Client: The target is an NYN domain-containing protein from Actinomycetes, possibly a single domain of it: MSQYFTMGEESLWNPSSGAARLFLRQTAVFEAELGLPSGLGPMDDDECQIDPVALGAFAHAVLTYHGRTPHAVILALSEGFTATLLVLAQRAGVEVCWTPPDHDKDGHLRDAQVSSRPPASLAAEPKTQGLKVKVRELDQLMPR

The starting minibinder is: SRLEEEAARLKRIALRLLRVLVPNDKDLGSRKLSIHRMVKRGEDYEEAIRLAYELVAAVREAAQ

Here is the predicted structure of the unmutated complex.
């Protein structure tokens, strides 16, 4: 472990330089795709400083993108990054909101007015459950 | 010289000790980062090594 993702005096993640480089390159791809800064500073002197406010906004944008994307291969390619980012956001004190994406007008207009309880499918959506599992797994594998 | 070579050796020892530390909580991780910053700033390498050994013991105890 040779580099640090830091918030003040706190180390949130202490990866190898290879893992850090890959993650930051993936971050830059999503910054461009979403048009948002990530809150991850440059890797300077083996440290990447984290702005938790910007990271929180970015992490929620990435999570929203994940929820809205129907393309299975895009989800498969991005799930690992999304989960890693969410571990960092949680460690930075960001409260993760797992609300379902708002992109189904038919369900929005009719089912909401007919049903008195939330649809079970919203809480149990397979890609959301898969992402939650990956977040728990990565949190155990990402040293501080 | 010899003083510069000894300082480089002590720096390498400190960095090697930090590489084998795998802290699993916020407090131990913050201690590791503090030692890393001492070494990077070129501060007292002998003290950094001493603190790193103490942290190795603390990390091992926390893993039990």
């Amino acid at each position: 472990m040779s580099q640090y993702f830091t918030m003040g005096e706190e180390s949130l993640w202490n990866p190898s330089s290879g893992a850090a480089r890959l993650f930051l390159r993936q971050t830059a791809v999503f910054e461009a795709e979403l048009g948002l800064p990530s809150g991850l500073g440059p890797m300077d002197d083996d440290e990447c400083q984290i702005d938790p406010v910007a990271l929180g906004a970015f992490a929620h944008a990435v999570l929203t993108y994940h929820g809205r994307t129907p393309h299975a291969v895009i989800l498969a390619l991005s799930e690992g990054f999304t989960a890693t980012l969410l571990v960092l956001a949680q460690r930075a004190g960001v409260e993760v909101c797992w609300t379902p994406p708002d992109h189904d007008k038919d369900g929005h207009l009719r089912d909401a007015q007919v049903s008195s309880r939330p649809p079970a499918s919203l809480a149990a959506e397979p890609k959301t459950q898969g992402l939650k599992v990956k977040v728990r797994e990565l949190d155990q594998l990402m040293p501080r | 010289s010899r003083l510069e070579e000894e300082a480089a050796r002590l720096k390498r020892i400190a960095l090697r000790l930090l590489r084998v530390l795998v802290p699993n909580d916020k407090d131990l991780g913050s201690r590791k980062l503090s030692i890393h910053r001492m070494v990077k700033r070129g501060e007292d390498y002998e003290e950094a090594i001493r603190l790193a050994y103490e942290l190795v013991a603390a990390v091992r105890e926390a893993a039990q």

Consultant: Every structure and binding outcome here is a computed prediction, not a measurement.

Client: What happens in the first trial, with L21Y and K32R?

Consultant: Predicted affinity is far lower, so the starting design remains the incumbent. In the binder's second helix, Lys32 packs against target Tyr4 and hydrogen bonds to Asn14; arginine keeps only the hydrogen bond. That may matter, but so may the edit at loop position 21, although neither residue there steadily touches the target.

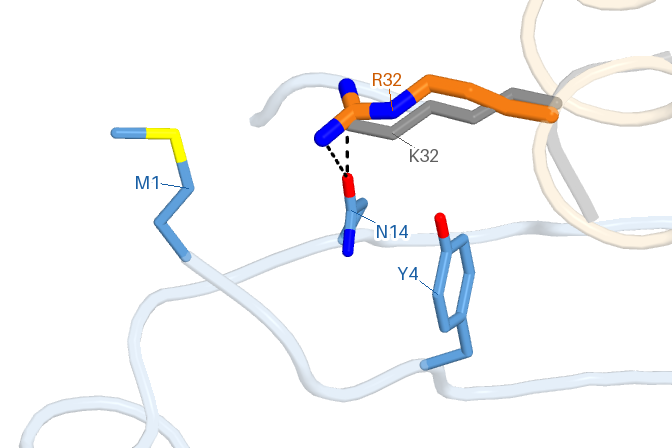
K32R beside target Met1, Tyr4 and Asn14, with the old side chain gray, the new one orange and target residues blue. Dashes in these pictures mark polar contacts in a single prediction; the description keeps to bonds found in a majority of the models.

Client: How about V22I with R37D?

Consultant: This is expected to be a much weaker binder, with no reliable placement on the target. The incumbent's loop residue Val22 rests on target Pro143. Its Arg37, in the second helix, forms a salt bridge with target Glu47 and a hydrogen bond to the Gly8 backbone. Aspartate would put a negative charge beside Glu47, making it the likelier culprit.

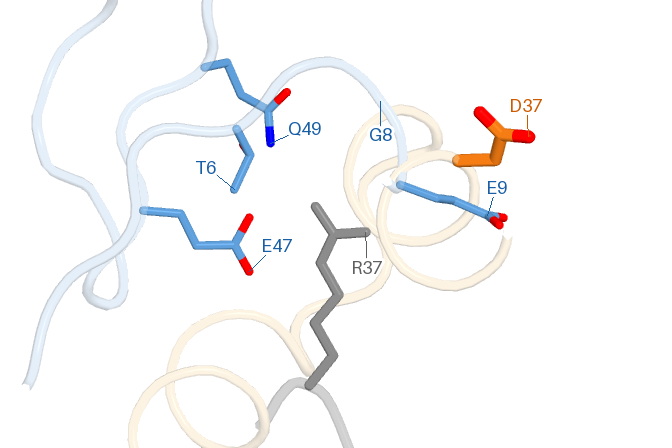
R37D overlaid on the incumbent's pose, near target Gly8, Glu9 and Glu47.

Client: And P23V with K26Y?

Consultant: It ranks far lower, and its position on the target becomes uncertain. Pro23, in the binder's loop, makes a backbone-to-backbone hydrogen bond with target Arg144, while Lys26, in the second helix, lies against target Glu10. Tyrosine removes a positive charge near that acid, and valine may reshape the loop.

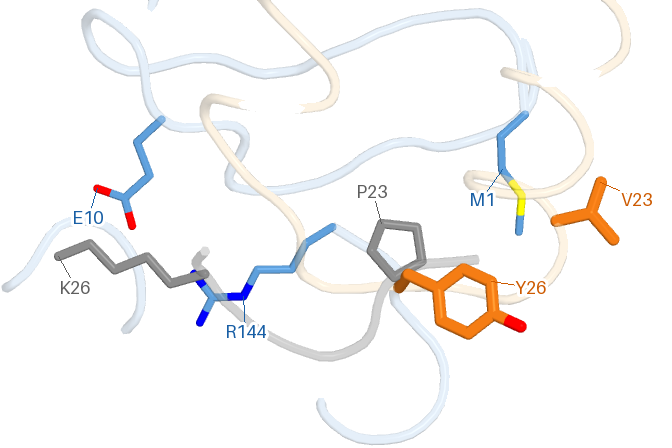
P23V and K26Y overlaid on the incumbent's pose, with target Met1, Glu10 and Arg144.

Client: What if K26Y comes with P23S and L33I?

Consultant: That is predicted to bind much worse, again without a dependable pose. Besides altering the same two positions, it replaces Leu33, which reaches from the second helix to target Tyr4, Thr6, Glu10 and Ser11. Isoleucine branches closer to the backbone and may fit poorly, though the shared K26Y is also suspect.

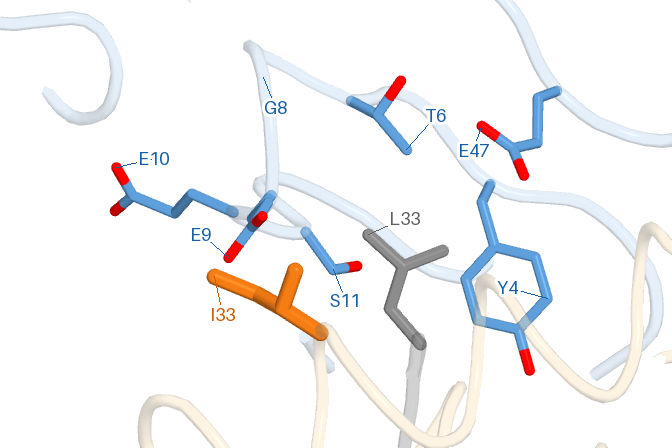
L33I overlaid on the incumbent's pose, among target Tyr4, Thr6, Glu10 and Ser11.

Client: How do P23T and G29A fare?

Consultant: The design ranks higher and becomes the incumbent, carrying both edits forward. Thr23 preserves the backbone hydrogen bond to target Arg144. In the second helix, Gly29 only grazes target Ser11 and Arg144, whereas alanine packs against Arg144. Binder Ser30 and His36 also gain hydrogen bonds to the backbones of target Glu9 and Asp45, respectively. Alanine plausibly fills a small gap and steadies the helix, but the edits' contributions cannot be separated.

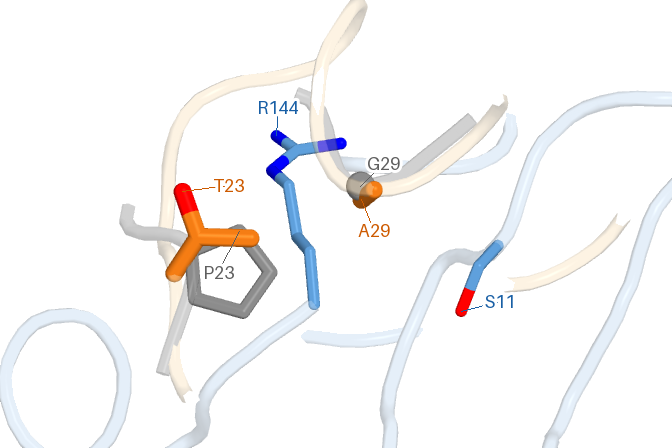
P23T and G29A with target Ser11 and Arg144.

Client: What do I13E and N24F do?

Consultant: Predicted affinity is higher, and both join the incumbent. In the binder's loop, Asn24 hydrogen bonds to the backbone of target Arg144; phenylalanine instead lies across target Gln140, Leu141, Met142 and Pro143. Covering this partly hydrophobic stretch probably outweighs the lost bond. Position 13, in the first helix, has no lasting target contact either way, though it could contribute indirectly.

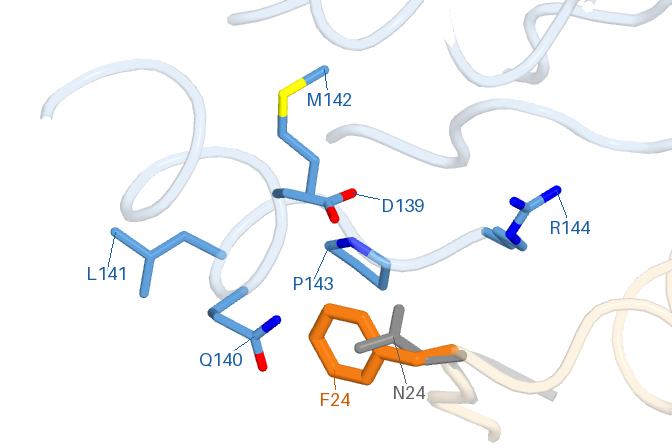
N24F beside the target stretch from Asp139 to Arg144.

Client: Suppose we combine V22L, L33E and R37W?

Consultant: The result is predicted to bind far worse, with no trustworthy pose. The incumbent's Val22 touches target Pro143, its Leu33 packs against a patch including Glu9, and its Arg37 now forms salt bridges with both Glu9 and Glu47. Adding an acid and removing a positive charge probably both conflict with this acidic surface.

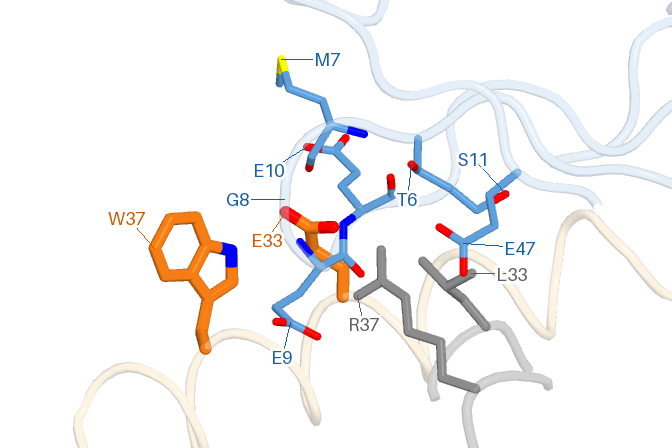
L33E and R37W overlaid on the incumbent's pose, near target Thr6, Glu9 and Glu47.

Client: What about F24N, K26P and H36R?

Consultant: They rank much lower. Asn24 trades the ring's broad packing for hydrogen bonds to target Arg91, Arg144 and the Asp139 backbone. Pro26 loses lysine's salt bridge to target Glu10 and merely brushes Arg144. In the second helix, Arg36 still touches target Tyr4 and gains a salt bridge to Asp46, but gives up histidine's contacts with Glu47 and the Asp45 backbone. Binder Leu33, Arg37 and Lys40 also lose some packing. The new polar contacts apparently cannot compensate.

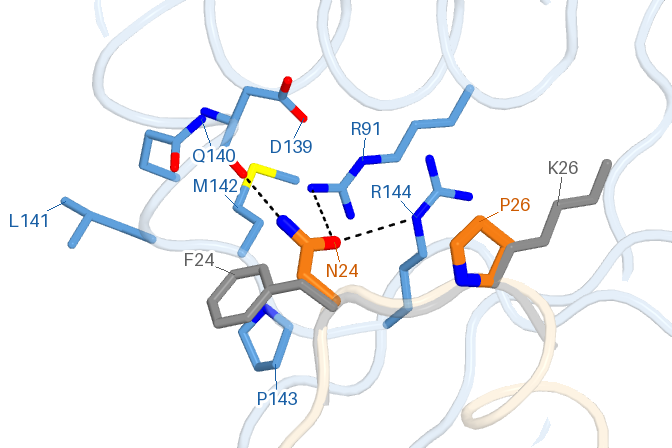
F24N and K26P with target Arg91 and the stretch from Asp139 to Arg144.

Client: And K26E together with A29H?

Consultant: A much weaker binder is expected, and no clear pose emerges. Glutamate replaces the binder's salt bridge to target Glu10 with likely repulsion. Histidine may also be too bulky for the spot where Ala29 meets target Arg144.

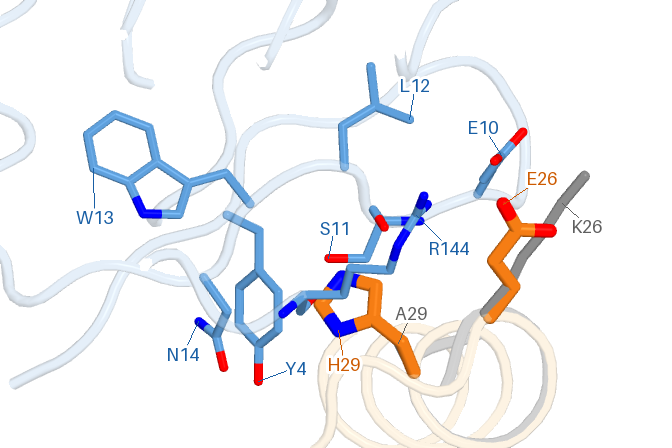
K26E and A29H overlaid on the incumbent's pose, near target Glu10, Ser11 and Arg144.

Client: Where do L18K and R37Y leave us?

Consultant: With far lower predicted affinity and an uncertain placement. Leu18, in the binder's first helix, only skims target Tyr4, so a charge there might disturb the binder's own packing more than the interface. Tyrosine at 37 cannot reproduce arginine's salt bridges to target Glu9 and Glu47.

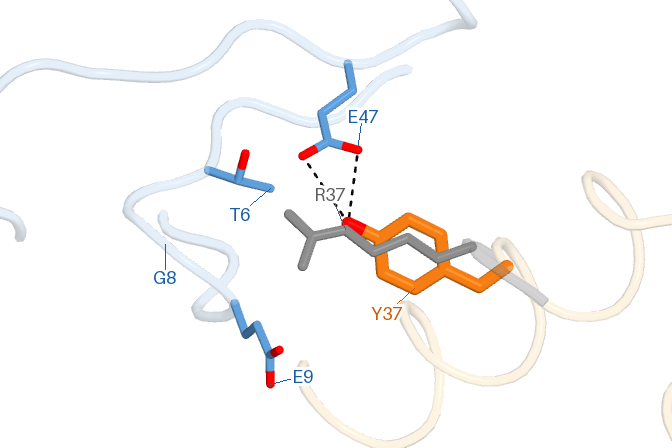
R37Y beside target Thr6, Gly8, Glu9 and Glu47.

Client: How does the trial with E4P, S30R and V56R go?

Consultant: It is predicted to bind better, so all three enter the incumbent. In the second helix, Ser30's hydrogen bond to the target Glu9 backbone gives way to arginine's salt bridges with Glu9 and Glu10. Binder Lys26 loses its hold on Glu10, while Arg19, in the first helix, gains packing against target Met1, and Lys40 against Asp45. Positions 4 and 56, in the first and third helices, make no consistent target contact before or after. Charge pairing at 30 is the likeliest explanation, though no variant isolates it.

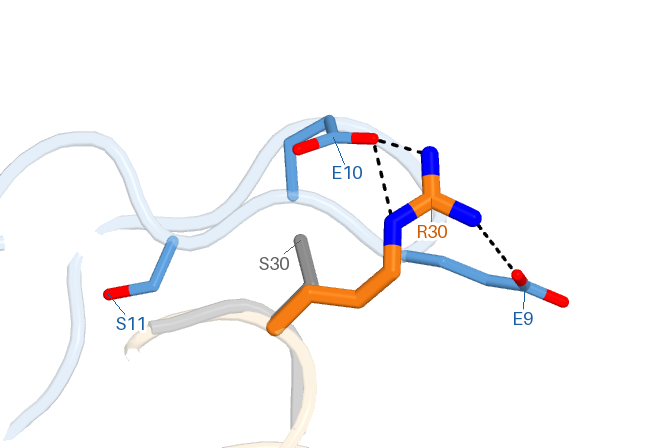
S30R with target Glu9, Glu10 and Ser11.

Client: What of R19K, F24I and K32R?

Consultant: That combination ranks far lower. Lys19 has only a glancing touch on target Met1 and Ser2, and Ile24 only grazes the stretch that phenylalanine covers. Binder Lys40 also loses its packing on target Asp45. Here Arg32 retains contact with both Tyr4 and Asn14 of the target, so the thinner packing elsewhere seems the better explanation.

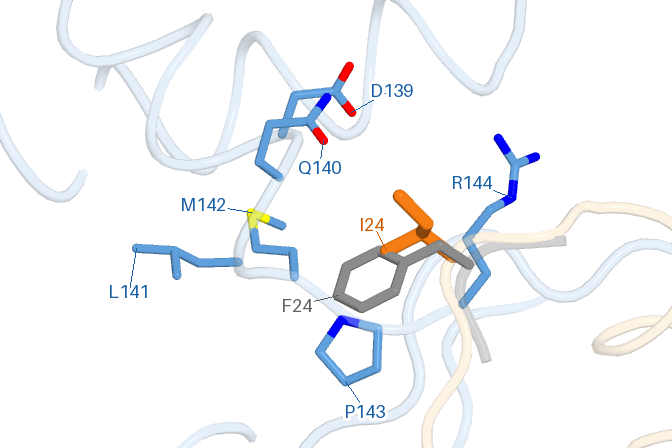
F24I beside the target stretch from Asp139 to Arg144.

Client: And if the edits are F24P and H36I?

Consultant: Predicted affinity is much lower. Pro24 abandons the target surface from Gln140 to Pro143, just brushing Arg144. Ile36 still packs against target Tyr4, but its side chain cannot make histidine's hydrogen bond to the Asp45 backbone. Binder Lys40 picks up such a bond but loses packing on Asp46, and Arg19 leaves Met1. Losing the ring at 24 is probably costly.

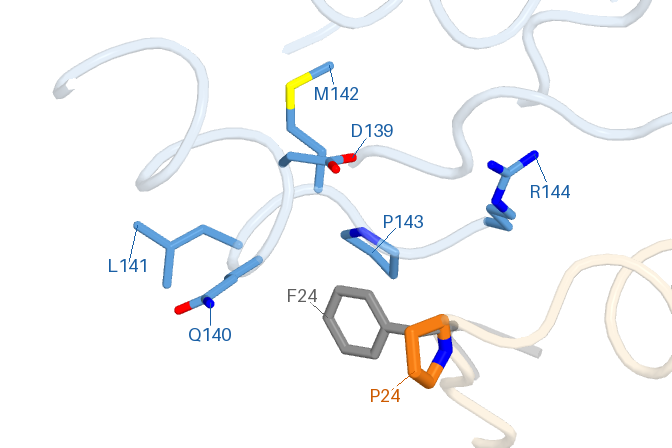
F24P with target residues Asp139 to Arg144.

Client: What comes of A29E, R30K and L33M?

Consultant: This variant is expected to be a far weaker binder, and its pose is unresolved. Lysine keeps the charge that Arg30 offers target Glu9 and Glu10, and methionine keeps Leu33's hydrophobic character, though both change shape. Glu29 is the sharper departure: it could in principle pair with target Arg144, but may not fit where alanine does.

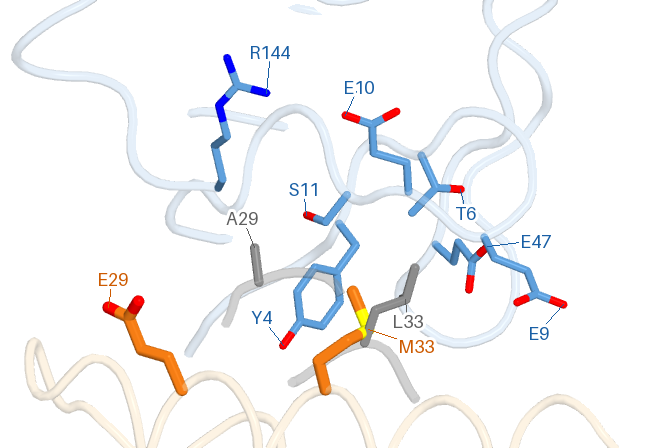
A29E and L33M near target Tyr4, Glu10, Ser11 and Arg144.

Client: How about A29K with R37S?

Consultant: It ranks much lower and finds no convincing placement. Lysine puts a long, positive side chain where binder Ala29 touches target Arg144, which is also positive. Serine is uncharged and probably too short to replace Arg37's bonds to target Gly8 and Glu47.

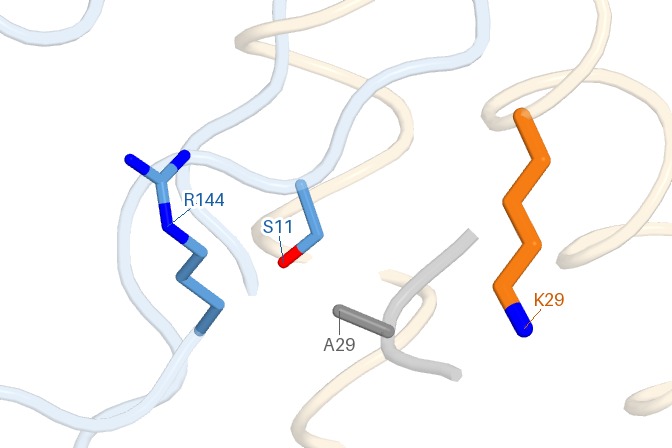
A29K overlaid on the incumbent's pose, beside target Ser11 and Arg144.

Client: What happens with F24H and L33F?

Consultant: The design is predicted to bind far worse. His24 hydrogen bonds to the target Gln140 backbone and keeps much of the packing, but loses Leu141. Phe33 touches the same target residues as leucine: Tyr4, Thr6, Glu9, Ser11 and Glu47. Binder Arg37 gains a salt bridge to Glu9, while His36 loses its bond to Asp45. These modest shifts do not explain so large a drop.

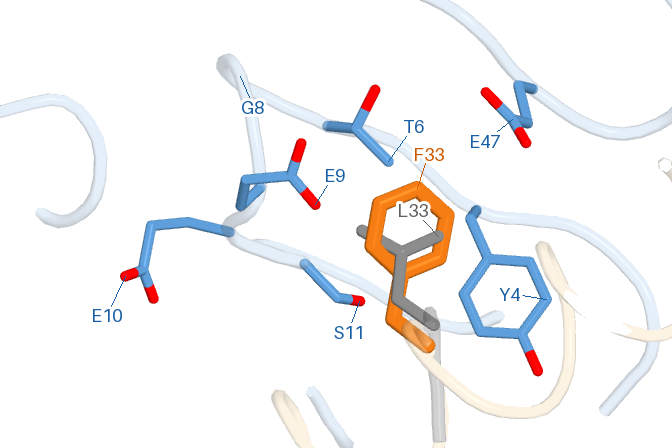
L33F among target Tyr4, Thr6, Glu9, Ser11 and Glu47.

Client: And A29D with R37A?

Consultant: Predicted affinity is far lower, without a reliable pose. Alanine at 37 removes the side chain that bonds to target Gly8 and Glu47. Aspartate at 29 brings no rescue despite the nearby target Arg144, perhaps because it crowds the site and suits a helix less well than alanine.

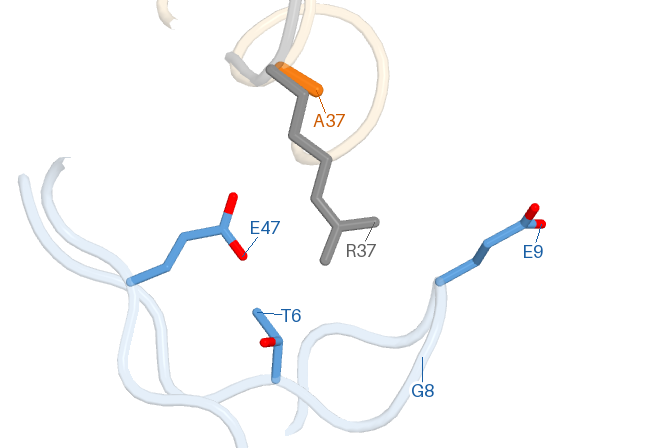
R37A overlaid on the incumbent's pose, near target Gly8, Glu9 and Glu47.

Client: What about A29Y with K32R?

Consultant: It ranks far lower, with no settled placement. Tyrosine may overfill the space between the binder's helix and target Arg144, while arginine could disturb Lys32's fit against target Tyr4 and Asn14. Neither edit appears alone, so either could be responsible.

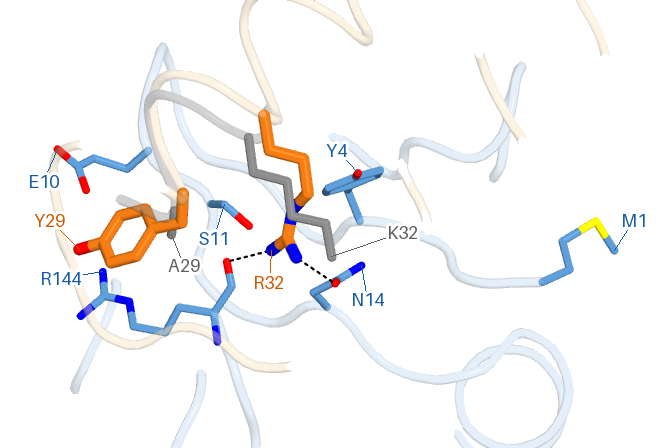
A29Y and K32R with target Tyr4, Ser11, Asn14 and Arg144.

Client: Which design is best overall?

Consultant: The incumbent carrying E4P, I13E, P23T, N24F, G29A, S30R and V56R. It is predicted to bind far better than the starting design, with a confidently modelled interface. Its sequence is: SRLPEEAARLKREALRLLRVLVTFDKDLARRKLSIHRMVKRGEDYEEAIRLAYELRAAVREAAQ

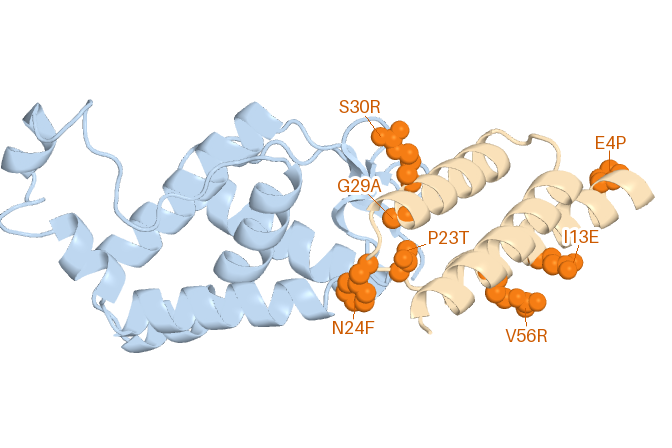
The whole final complex, with the target pale blue, the binder pale orange and side chains that differ from the start as orange spheres.

Client: So what does this target want from a binder?

Consultant: The predictions favor positive side chains along the second helix, facing the target's acids: Arg30 for Glu9 and Glu10, Arg37 for Glu47 and the Gly8 backbone, and Lys40 for Asp46. Around target Tyr4, they favor Leu33 for packing, with Lys32 and His36 also hydrogen bonding to Asn14 and the Asp45 backbone, respectively.

At the target's C-terminal end, they favor a large hydrophobic ring, binder Phe24, across Gln140 to Pro143. Binder Val22 rests on Pro143, Thr23 makes a backbone bond to Arg144, and the small Ala29 sits against that same arginine.

They disfavor anything larger than alanine at 29, losing arginine at 37, replacing Phe24 or Leu33, and placing acids opposite the target's glutamates. Even the mild-looking K32R appears only in designs that rank far lower. Because every trial combines edits, these preferences are inferences from recurring patterns.